User: This site mixes charged and greasy side chains on strands and loops. How can a nanobody satisfy the charges while covering the nonpolar patches?

The target is a ferredoxin from a Candidatus Woesearchaeota archaeon: MTEHEHEAVQQPVQGQKPEHKEESAPVAGKRYKVIFERPGCIGAAACAAVAPQFWEIVSDGKADLTGAKRLQNNEIHELEIDEKDLAVMKDAAEACPVTVIHIEDKKTGKRII

The starting nanobody is: EVQLVESGGGLVQPGGSLRLSCVGSGRSLNNADIGWYRQAPGQEPEFLARIFRLGAPTYADSVKGRFTISRDLAKSTVYLQMDYLKPEDTAVYYCNAQDENPEDDAWGQGTQVTVSS

Computed backbone of the complex, before any changes:
Amino acid sequence: MTEHEHEAVQQPVQGQKPEHKEESAPVAGKRYKVIFERPGCIGAAACAAVAPQFWEIVSDGKADLTGAKRLQNNEIHELEIDEKDLAVMKDAAEACPVTVIHIEDKKTGKRII
Amino acid sequence: EVQLVESGGGLVQPGGSLRLSCVGSGRSLNNADIGWYRQAPGQEPEFLARIFRLGAPTYADSVKGRFTISRDLAKSTVYLQMDYLKPEDTAVYYCNAQDENPEDDAWGQGTQVTVSS
Repeated sequence: MTEHEHEAVQQPVQGQKPEHKEESAPVAGKRYKVIFERPGCIGAAACAAVAPQFWEIVSDGKADLTGAKRLQNNEIHELEIDEKDLAVMKDAAEACPVTVIHIEDKKTGKRII
Repeated sequence: EVQLVESGGGLVQPGGSLRLSCVGSGRSLNNADIGWYRQAPGQEPEFLARIFRLGAPTYADSVKGRFTISRDLAKSTVYLQMDYLKPEDTAVYYCNAQDENPEDDAWGQGTQVTVSS
């Protein structure tokens, strides 16, 4: 409030009653989305070593994300995953030396990695 | 520190289009992940779209197919093109910038979009 003291936009700071969105939400699918920017992949294979159930290095020397929807002429792979797979996918993303594996929380819109 | 400024909002008829812009003052947004969100009165903020630093876009299911996020590196500007607008799209639209510290979100002041006949 005081940080907004100057009116900034209109003083209704966190006075908006927050409510947790546990209402069975529109998340009819799996909660997390993995986004892989394939053109940046250098074939380091750390992702496949960490999570071989999701990542495979293929004949052009780059990774494929198993089961993913392939967009933009194979330049983007997207895969939805459940909570149970989040930890291993996050480990794979953290191991990628060029940081081209991203994870979003679909419920909140936050970028996890 | 970066300050973000949204622009391009306004009044439009149902079925119309608007293009919103997001620029950073003080530093370029070209190295940040940029997201767009909206909030209507009495509602929680809703994520709409994000463009990652390397250029891949992603969209909330509610707007996929109607909204397009893009980046113009020469102008250091991120755009949200909104097509087929509906009265339900009426809200204040915000961009934000994130880097590796997710708690350091920087938000702009917002731009009003009103879709009404």

Advisor: Burying a charge costs it its water, so it usually needs a polar partner in return. All structures and binding effects here are computed, not measured. Numbering runs sequentially along each chain. Each step changes the template, the best nanobody so far.

User: What about histidine in place of Arg50 and tyrosine in place of Leu54, both in CDR2?

Advisor: Arg50 forms a salt bridge with the target's Glu104 and a hydrogen bond to its Gly109 backbone; Leu54 lies against its Glu37. Predicted binding is far weaker, with no reliable placement. Histidine probably cannot replace arginine's reach and charge, though either change could be responsible.

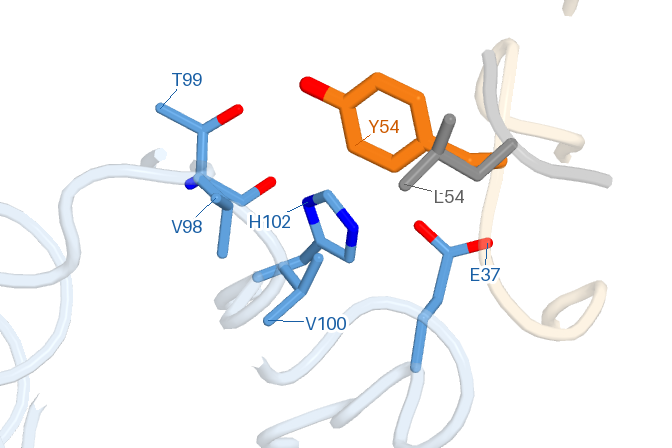
Tyrosine replacing Leu54 near Glu37 and His102, with the old side chain gray, the new orange and target residues blue. These views use one predicted model apiece and draw its polar contacts as dashes; the text goes by what most predictions agree on, which may be fewer bonds.

User: And tyrosine in place of Phe52, with threonine in place of Arg53?

Advisor: In CDR2, Phe52 rests on the target's Ile35, His102 and Glu104, while Arg53 grazes its Thr99. Predicted binding is stronger, making this the template. Tyr52 touches the target's Glu37, His102 and Glu104 and hydrogen-bonds to Glu104; Thr53 brushes Glu37. A ring that also satisfies an acid plausibly helps, but the changes are not separated.

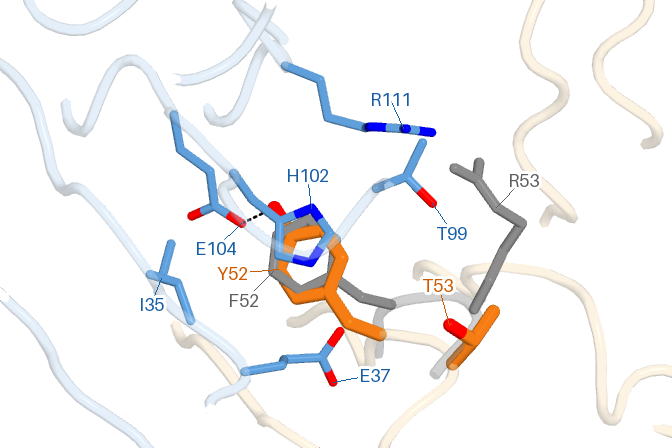
Changes at 52 and 53 beside the target's Glu37, His102 and Glu104.

User: Leucine in place of Arg50?

Advisor: Besides its polar bonds, Arg50 now leans on the target's Arg111, despite their like charges. Predicted binding becomes far weaker, and no convincing complex forms. Leucine cannot bond to the target's Glu104 or Gly109, which probably outweighs any relief from repulsion.

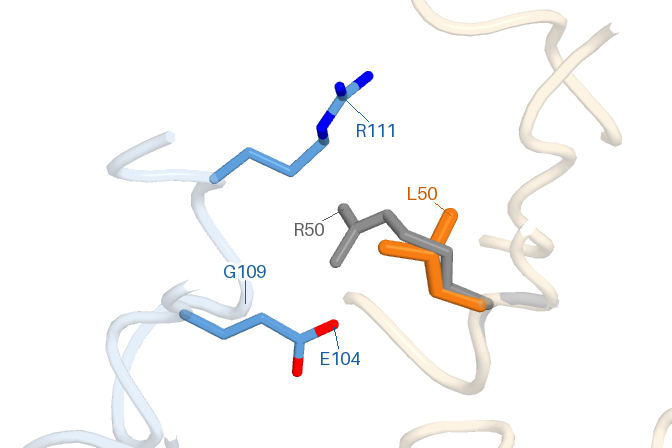
Leucine replacing Arg50 near the target's Glu104, Gly109 and Arg111.

User: Isoleucine in place of Leu54, plus phenylalanine in place of Tyr59?

Advisor: Leu54 meets the target's Glu37 through packing and a backbone hydrogen bond; Tyr59 only skims its Lys33. The pair gives much weaker predicted binding and no dependable pose. Isoleucine branches near the backbone and may distort CDR2, but its effect is not isolated.

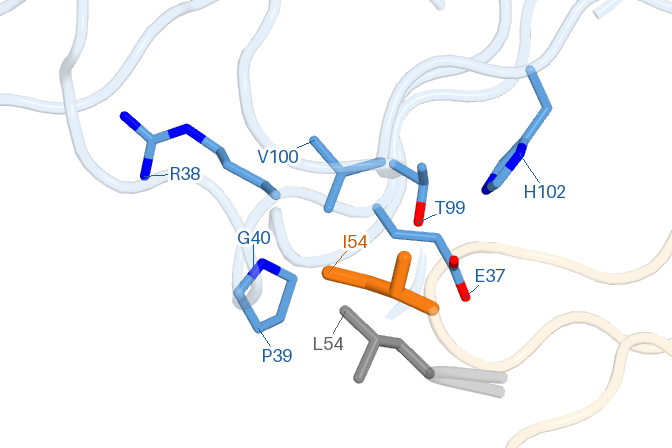
Isoleucine replacing Leu54 near the target's Glu37 and Val100.

User: Serine in place of Tyr52?

Advisor: Tyr52 spans the target's Glu37, His102 and Glu104. Without it, predicted binding is far weaker and placement uncertain. Serine keeps a hydroxyl but presumably lacks the ring's reach and packing surface.

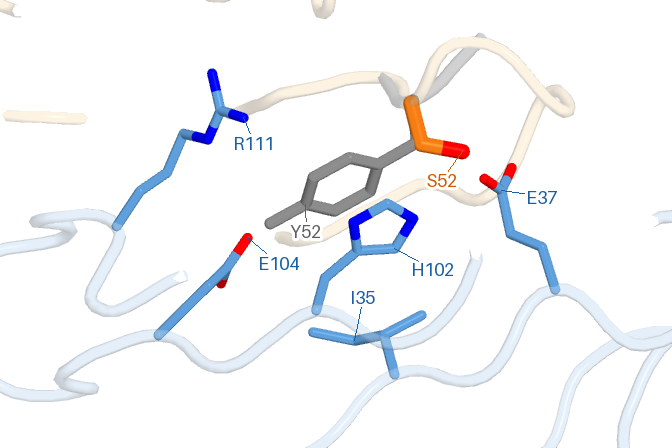
Serine replacing Tyr52 near the target's His102 and Glu104.

User: Methionine in place of Tyr52, with isoleucine in place of Leu54?

Advisor: Both original residues touch the target's Glu37, and Tyr52 bonds to its Glu104. Predicted binding is much weaker, without a settled pose. Methionine offers neither ring nor hydroxyl, though isoleucine may share the blame.

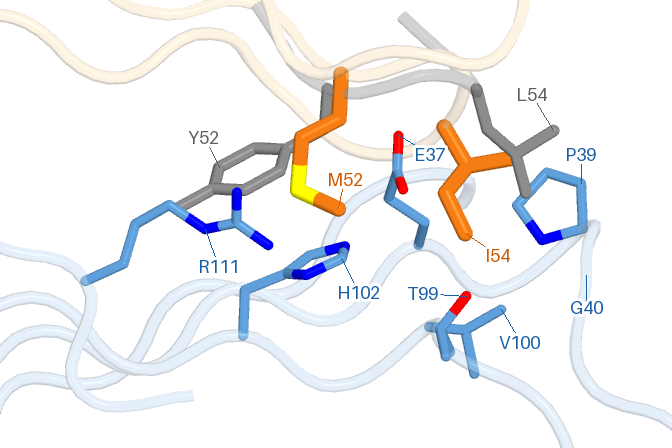
Changes at 52 and 54 beside the target's Glu37 and His102.

User: Aspartate in place of both Arg50 and Gln98?

Advisor: Arg50 pairs with the target's Glu104, and Gln98 in CDR3 packs against and hydrogen-bonds to its Arg111. Far weaker predicted binding follows, with no credible complex. Asp50 would face another acid, probably outweighing any attraction to Arg111.

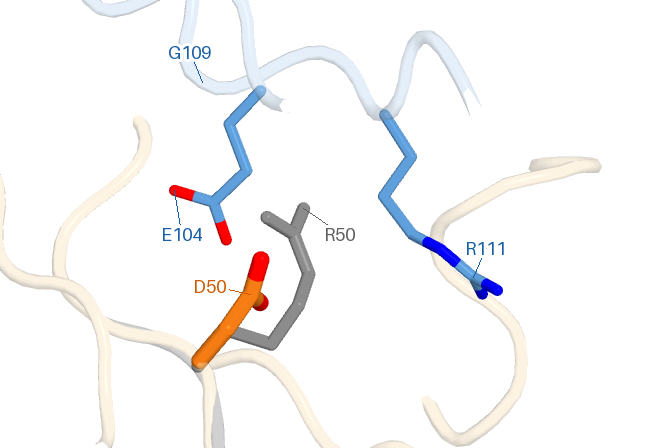
Aspartate replacing Arg50 near the target's Glu104 and Arg111.

User: Serine in place of Gly55?

Advisor: This CDR2 glycine hydrogen-bonds through its backbone to the target's Glu37. Predicted binding turns far weaker, and no reliable pose remains. The loop may need a backbone shape that glycine adopts easily, or lack room for a side chain.

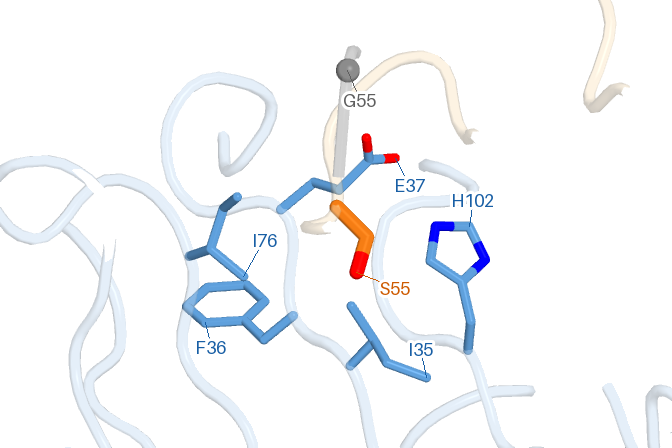
Serine replacing Gly55 near the target's Phe36 and Glu37.

User: Serine in place of Asp33, and glutamate in place of Tyr52?

Advisor: Asp33 in CDR1 forms a salt bridge with the target's Arg111; Tyr52 sits against its Glu37 and Glu104. The result is much weaker predicted binding, with uncertain placement. Swapping the ring for an acid between two acids is the likelier cause.

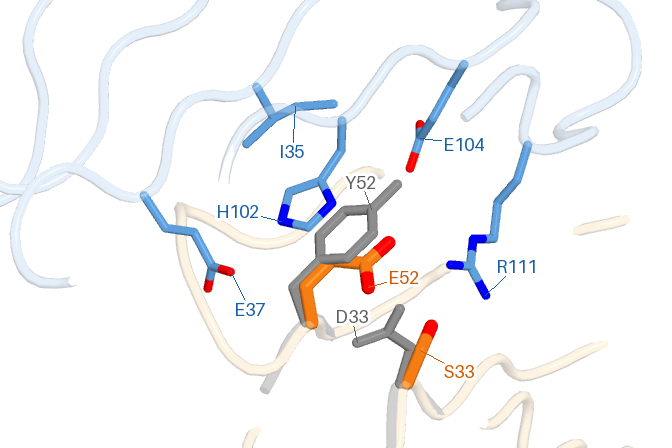
Changes at 33 and 52 beside the target's Glu37, Glu104 and Arg111.

User: Histidine in place of Asp33?

Advisor: This removes the salt bridge to the target's Arg111. Predicted binding is stronger, and this becomes the template. His33 packs on Arg111 and the pose shifts. The binder's Tyr52 reaches the target's Ile35, its Glu44 meets His20, and its Glu100 backbone bonds to Arg111, while Gln98 loses its packing there. A ring may suit arginine's flat face, though the gain could come from the rearrangement.

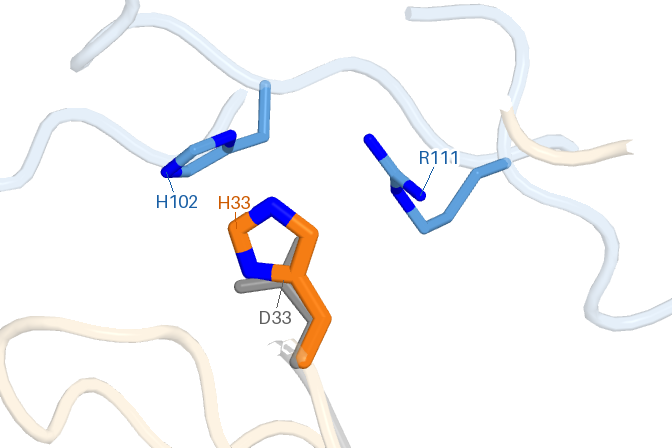
Histidine replacing Asp33 near the target's His102 and Arg111.

User: Phenylalanine in place of both Tyr52 and Leu54?

Advisor: Tyr52 bonds to the target's Glu104, and Leu54 holds its Glu37. Predicted binding is far weaker, with no trustworthy pose. Since the starting design accommodates Phe52, bulk at 54 is the stronger suspect.

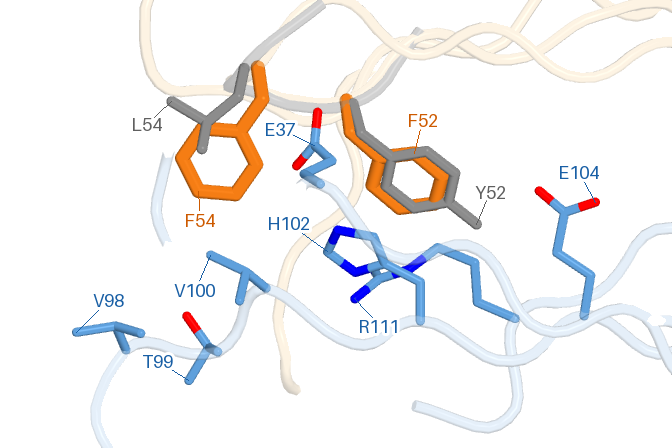
Phenylalanines at 52 and 54 beside the target's Glu37, His102 and Glu104.

User: In CDR3, threonine in place of Asp99 and tyrosine in place of Glu100?

Advisor: Both backbones bond to the target's Arg111, and Glu100 touches the target's Thr99. Predicted binding is about unchanged, so the template stays. In a shifted pose, position 99 keeps its bond, while Tyr100 keeps the packing but loses its bond. The binder's Glu44 and Pro102 also lose contacts. Neither acid seems essential.

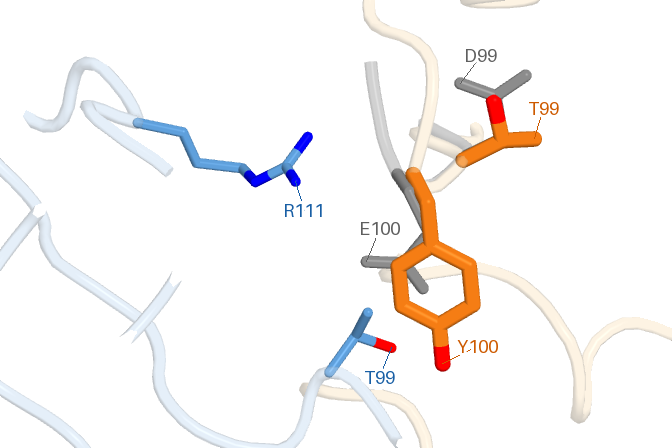
Changes at 99 and 100 beside the target's Thr99 and Arg111.

User: Phenylalanine in place of Leu54, with serine in place of Gly55?

Advisor: Both backbones grip the target's Glu37. Predicted binding comes out much weaker, lacking a dependable pose. Ser55 does that alone, so this says little about phenylalanine.

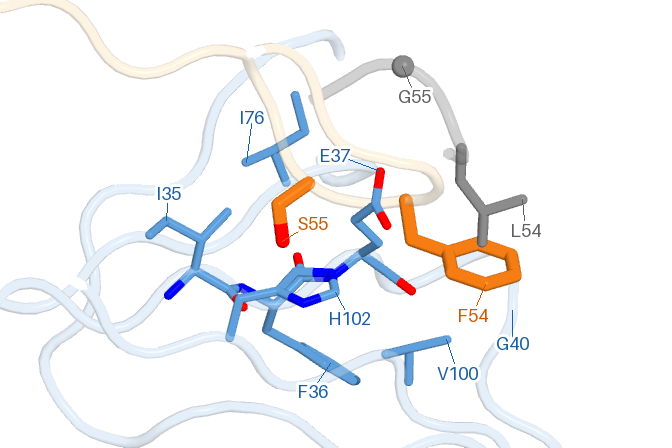
Changes at 54 and 55 beside the target's Glu37 and Ile76.

User: Tyrosine in place of both Thr53 and Glu100?

Advisor: Thr53 just brushes the target's Glu37; Glu100 contacts its Thr99 and Arg111. Stronger predicted binding makes this the template. As the pose shifts, Tyr53 bonds to the target's Val98 backbone and packs on its Val100 and His102. Tyr100 keeps glutamate's contacts and adds the target's Ile113. Covering more nonpolar surface probably helps, though neither ring earns sole credit.

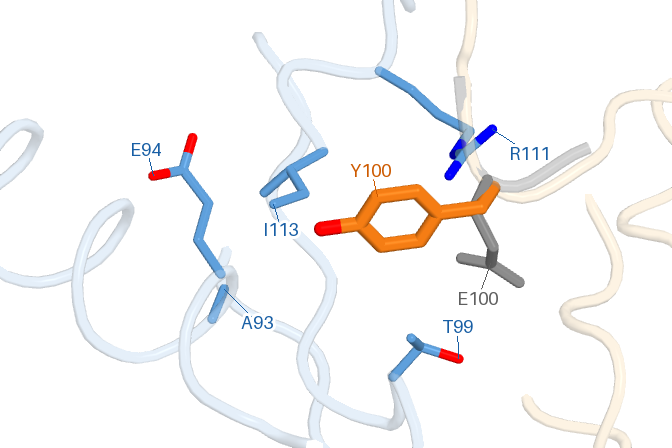
Tyrosine replacing Glu100 near the target's Thr99, Arg111 and Ile113.

User: Tyrosine in place of Ala32?

Advisor: This CDR1 alanine has no lasting target contact. Predicted binding stays about level, and the template stands. Tyr32 finds no steady partner either, which probably explains it, although the pose shifts and Tyr52 leaves the target's Glu37.

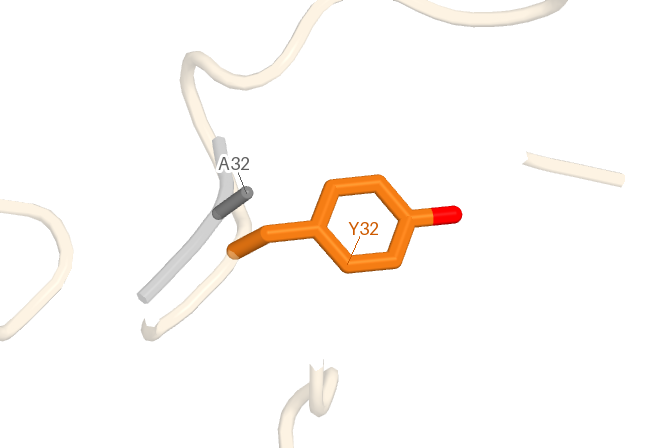
Tyrosine replacing Ala32, with no target residue close enough to draw.

User: Threonine in place of both Pro57 and Asp99?

Advisor: Pro57 in CDR2 grazes the target's Ile76 and Glu78; the Asp99 backbone bonds to its Arg111. Here predicted binding is weaker. That bond survives and Thr57 still skims Glu78, but the pose shifts and Tyr53 loses the target's His102. Proline may brace CDR2, though either change could contribute.

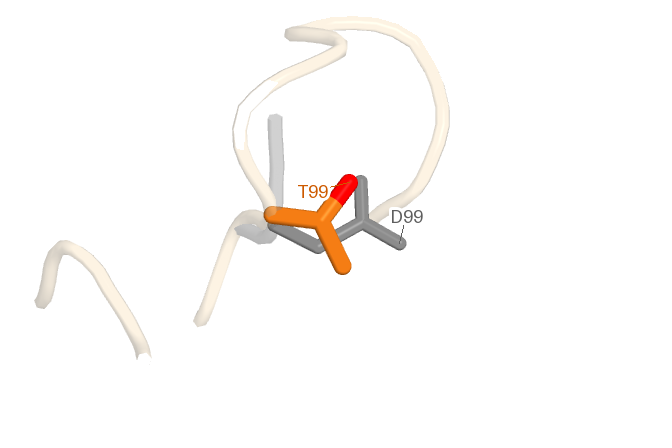
Threonine replacing Asp99, with no target residue close enough to draw.

User: Tyrosine in place of Ala32, with threonine in place of Tyr53?

Advisor: Ala32 has no steady partner, whereas Tyr53 engages the target's Val98, Val100 and His102. Predicted binding is essentially unchanged, and the template is kept. In the shifted pose Tyr32 holds nothing and Thr53 merely brushes the target's Glu37. Tyr53's contacts therefore seem dispensable, at least alongside Tyr32.

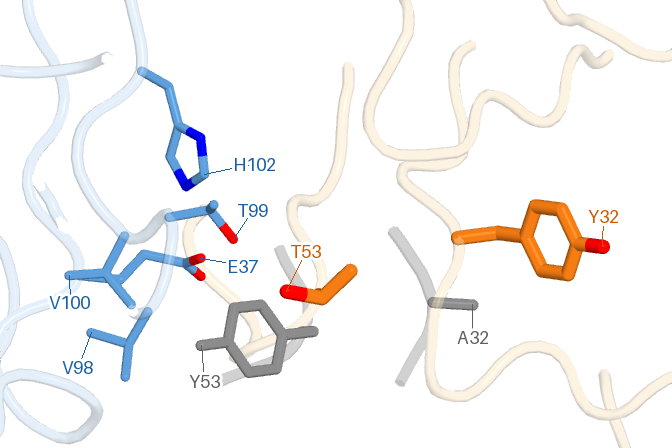
Changes at 32 and 53, with the target's Glu37, Val98 and His102.

User: Phenylalanine in place of Leu54, and valine in place of Pro102?

Advisor: Leu54 holds the target's Glu37, and Pro102 in CDR3 rests on its Arg111. Predicted binding is far weaker, with no convincing placement. Crowding at 54 would fit the earlier results, but losing proline may matter too.

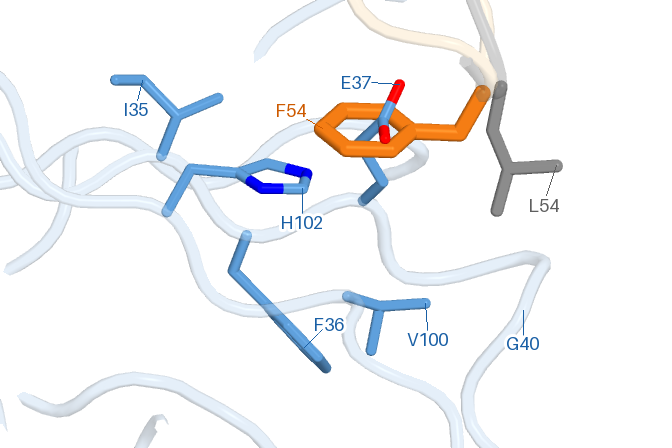
Phenylalanine replacing Leu54 near the target's Glu37 and Val100.

User: Which design is best overall, and what does this target want?

Advisor: The best carries His33, Tyr52, Tyr53 and Tyr100, with a confidently modelled interface and far stronger predicted binding than the start: EVQLVESGGGLVQPGGSLRLSCVGSGRSLNNAHIGWYRQAPGQEPEFLARIYYLGAPTYADSVKGRFTISRDLAKSTVYLQMDYLKPEDTAVYYCNAQDYNPEDDAWGQGTQVTVSS

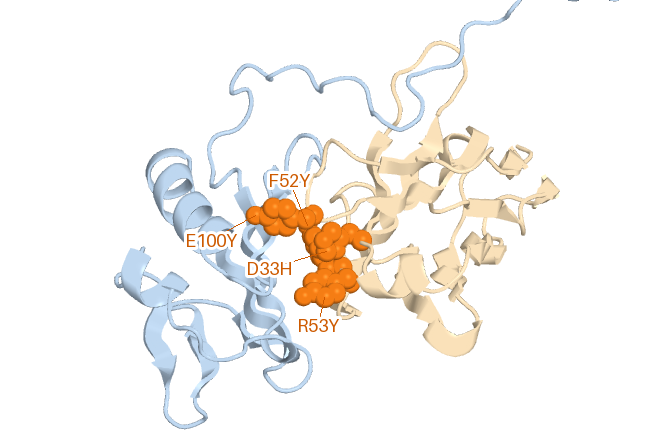
The final complex, target pale blue and binder pale orange, with side chains that differ from the start as orange spheres.

The predictions favor an interface built on CDR2. Position 50 wants a long, positive side chain for the target's Glu104, and 52 wants a ring, apparently best with a hydroxyl for that same acid, which the binder's Thr58 also bonds. The backbones of Leu54, Gly55 and Ala56 hold the target's Glu37.

Around the target's Arg111, they favor histidine over aspartate at 33, supported by hydrogen bonds from CDR3. Tyrosines at 53 and 100 help as a pair, though 53 looks negotiable and bulk at 32 adds nothing.

They disfavor replacing Arg50, removing the ring at 52 and adding a side chain at 55. Leu54, and more tentatively Pro57, are also best kept, although neither is ever changed alone.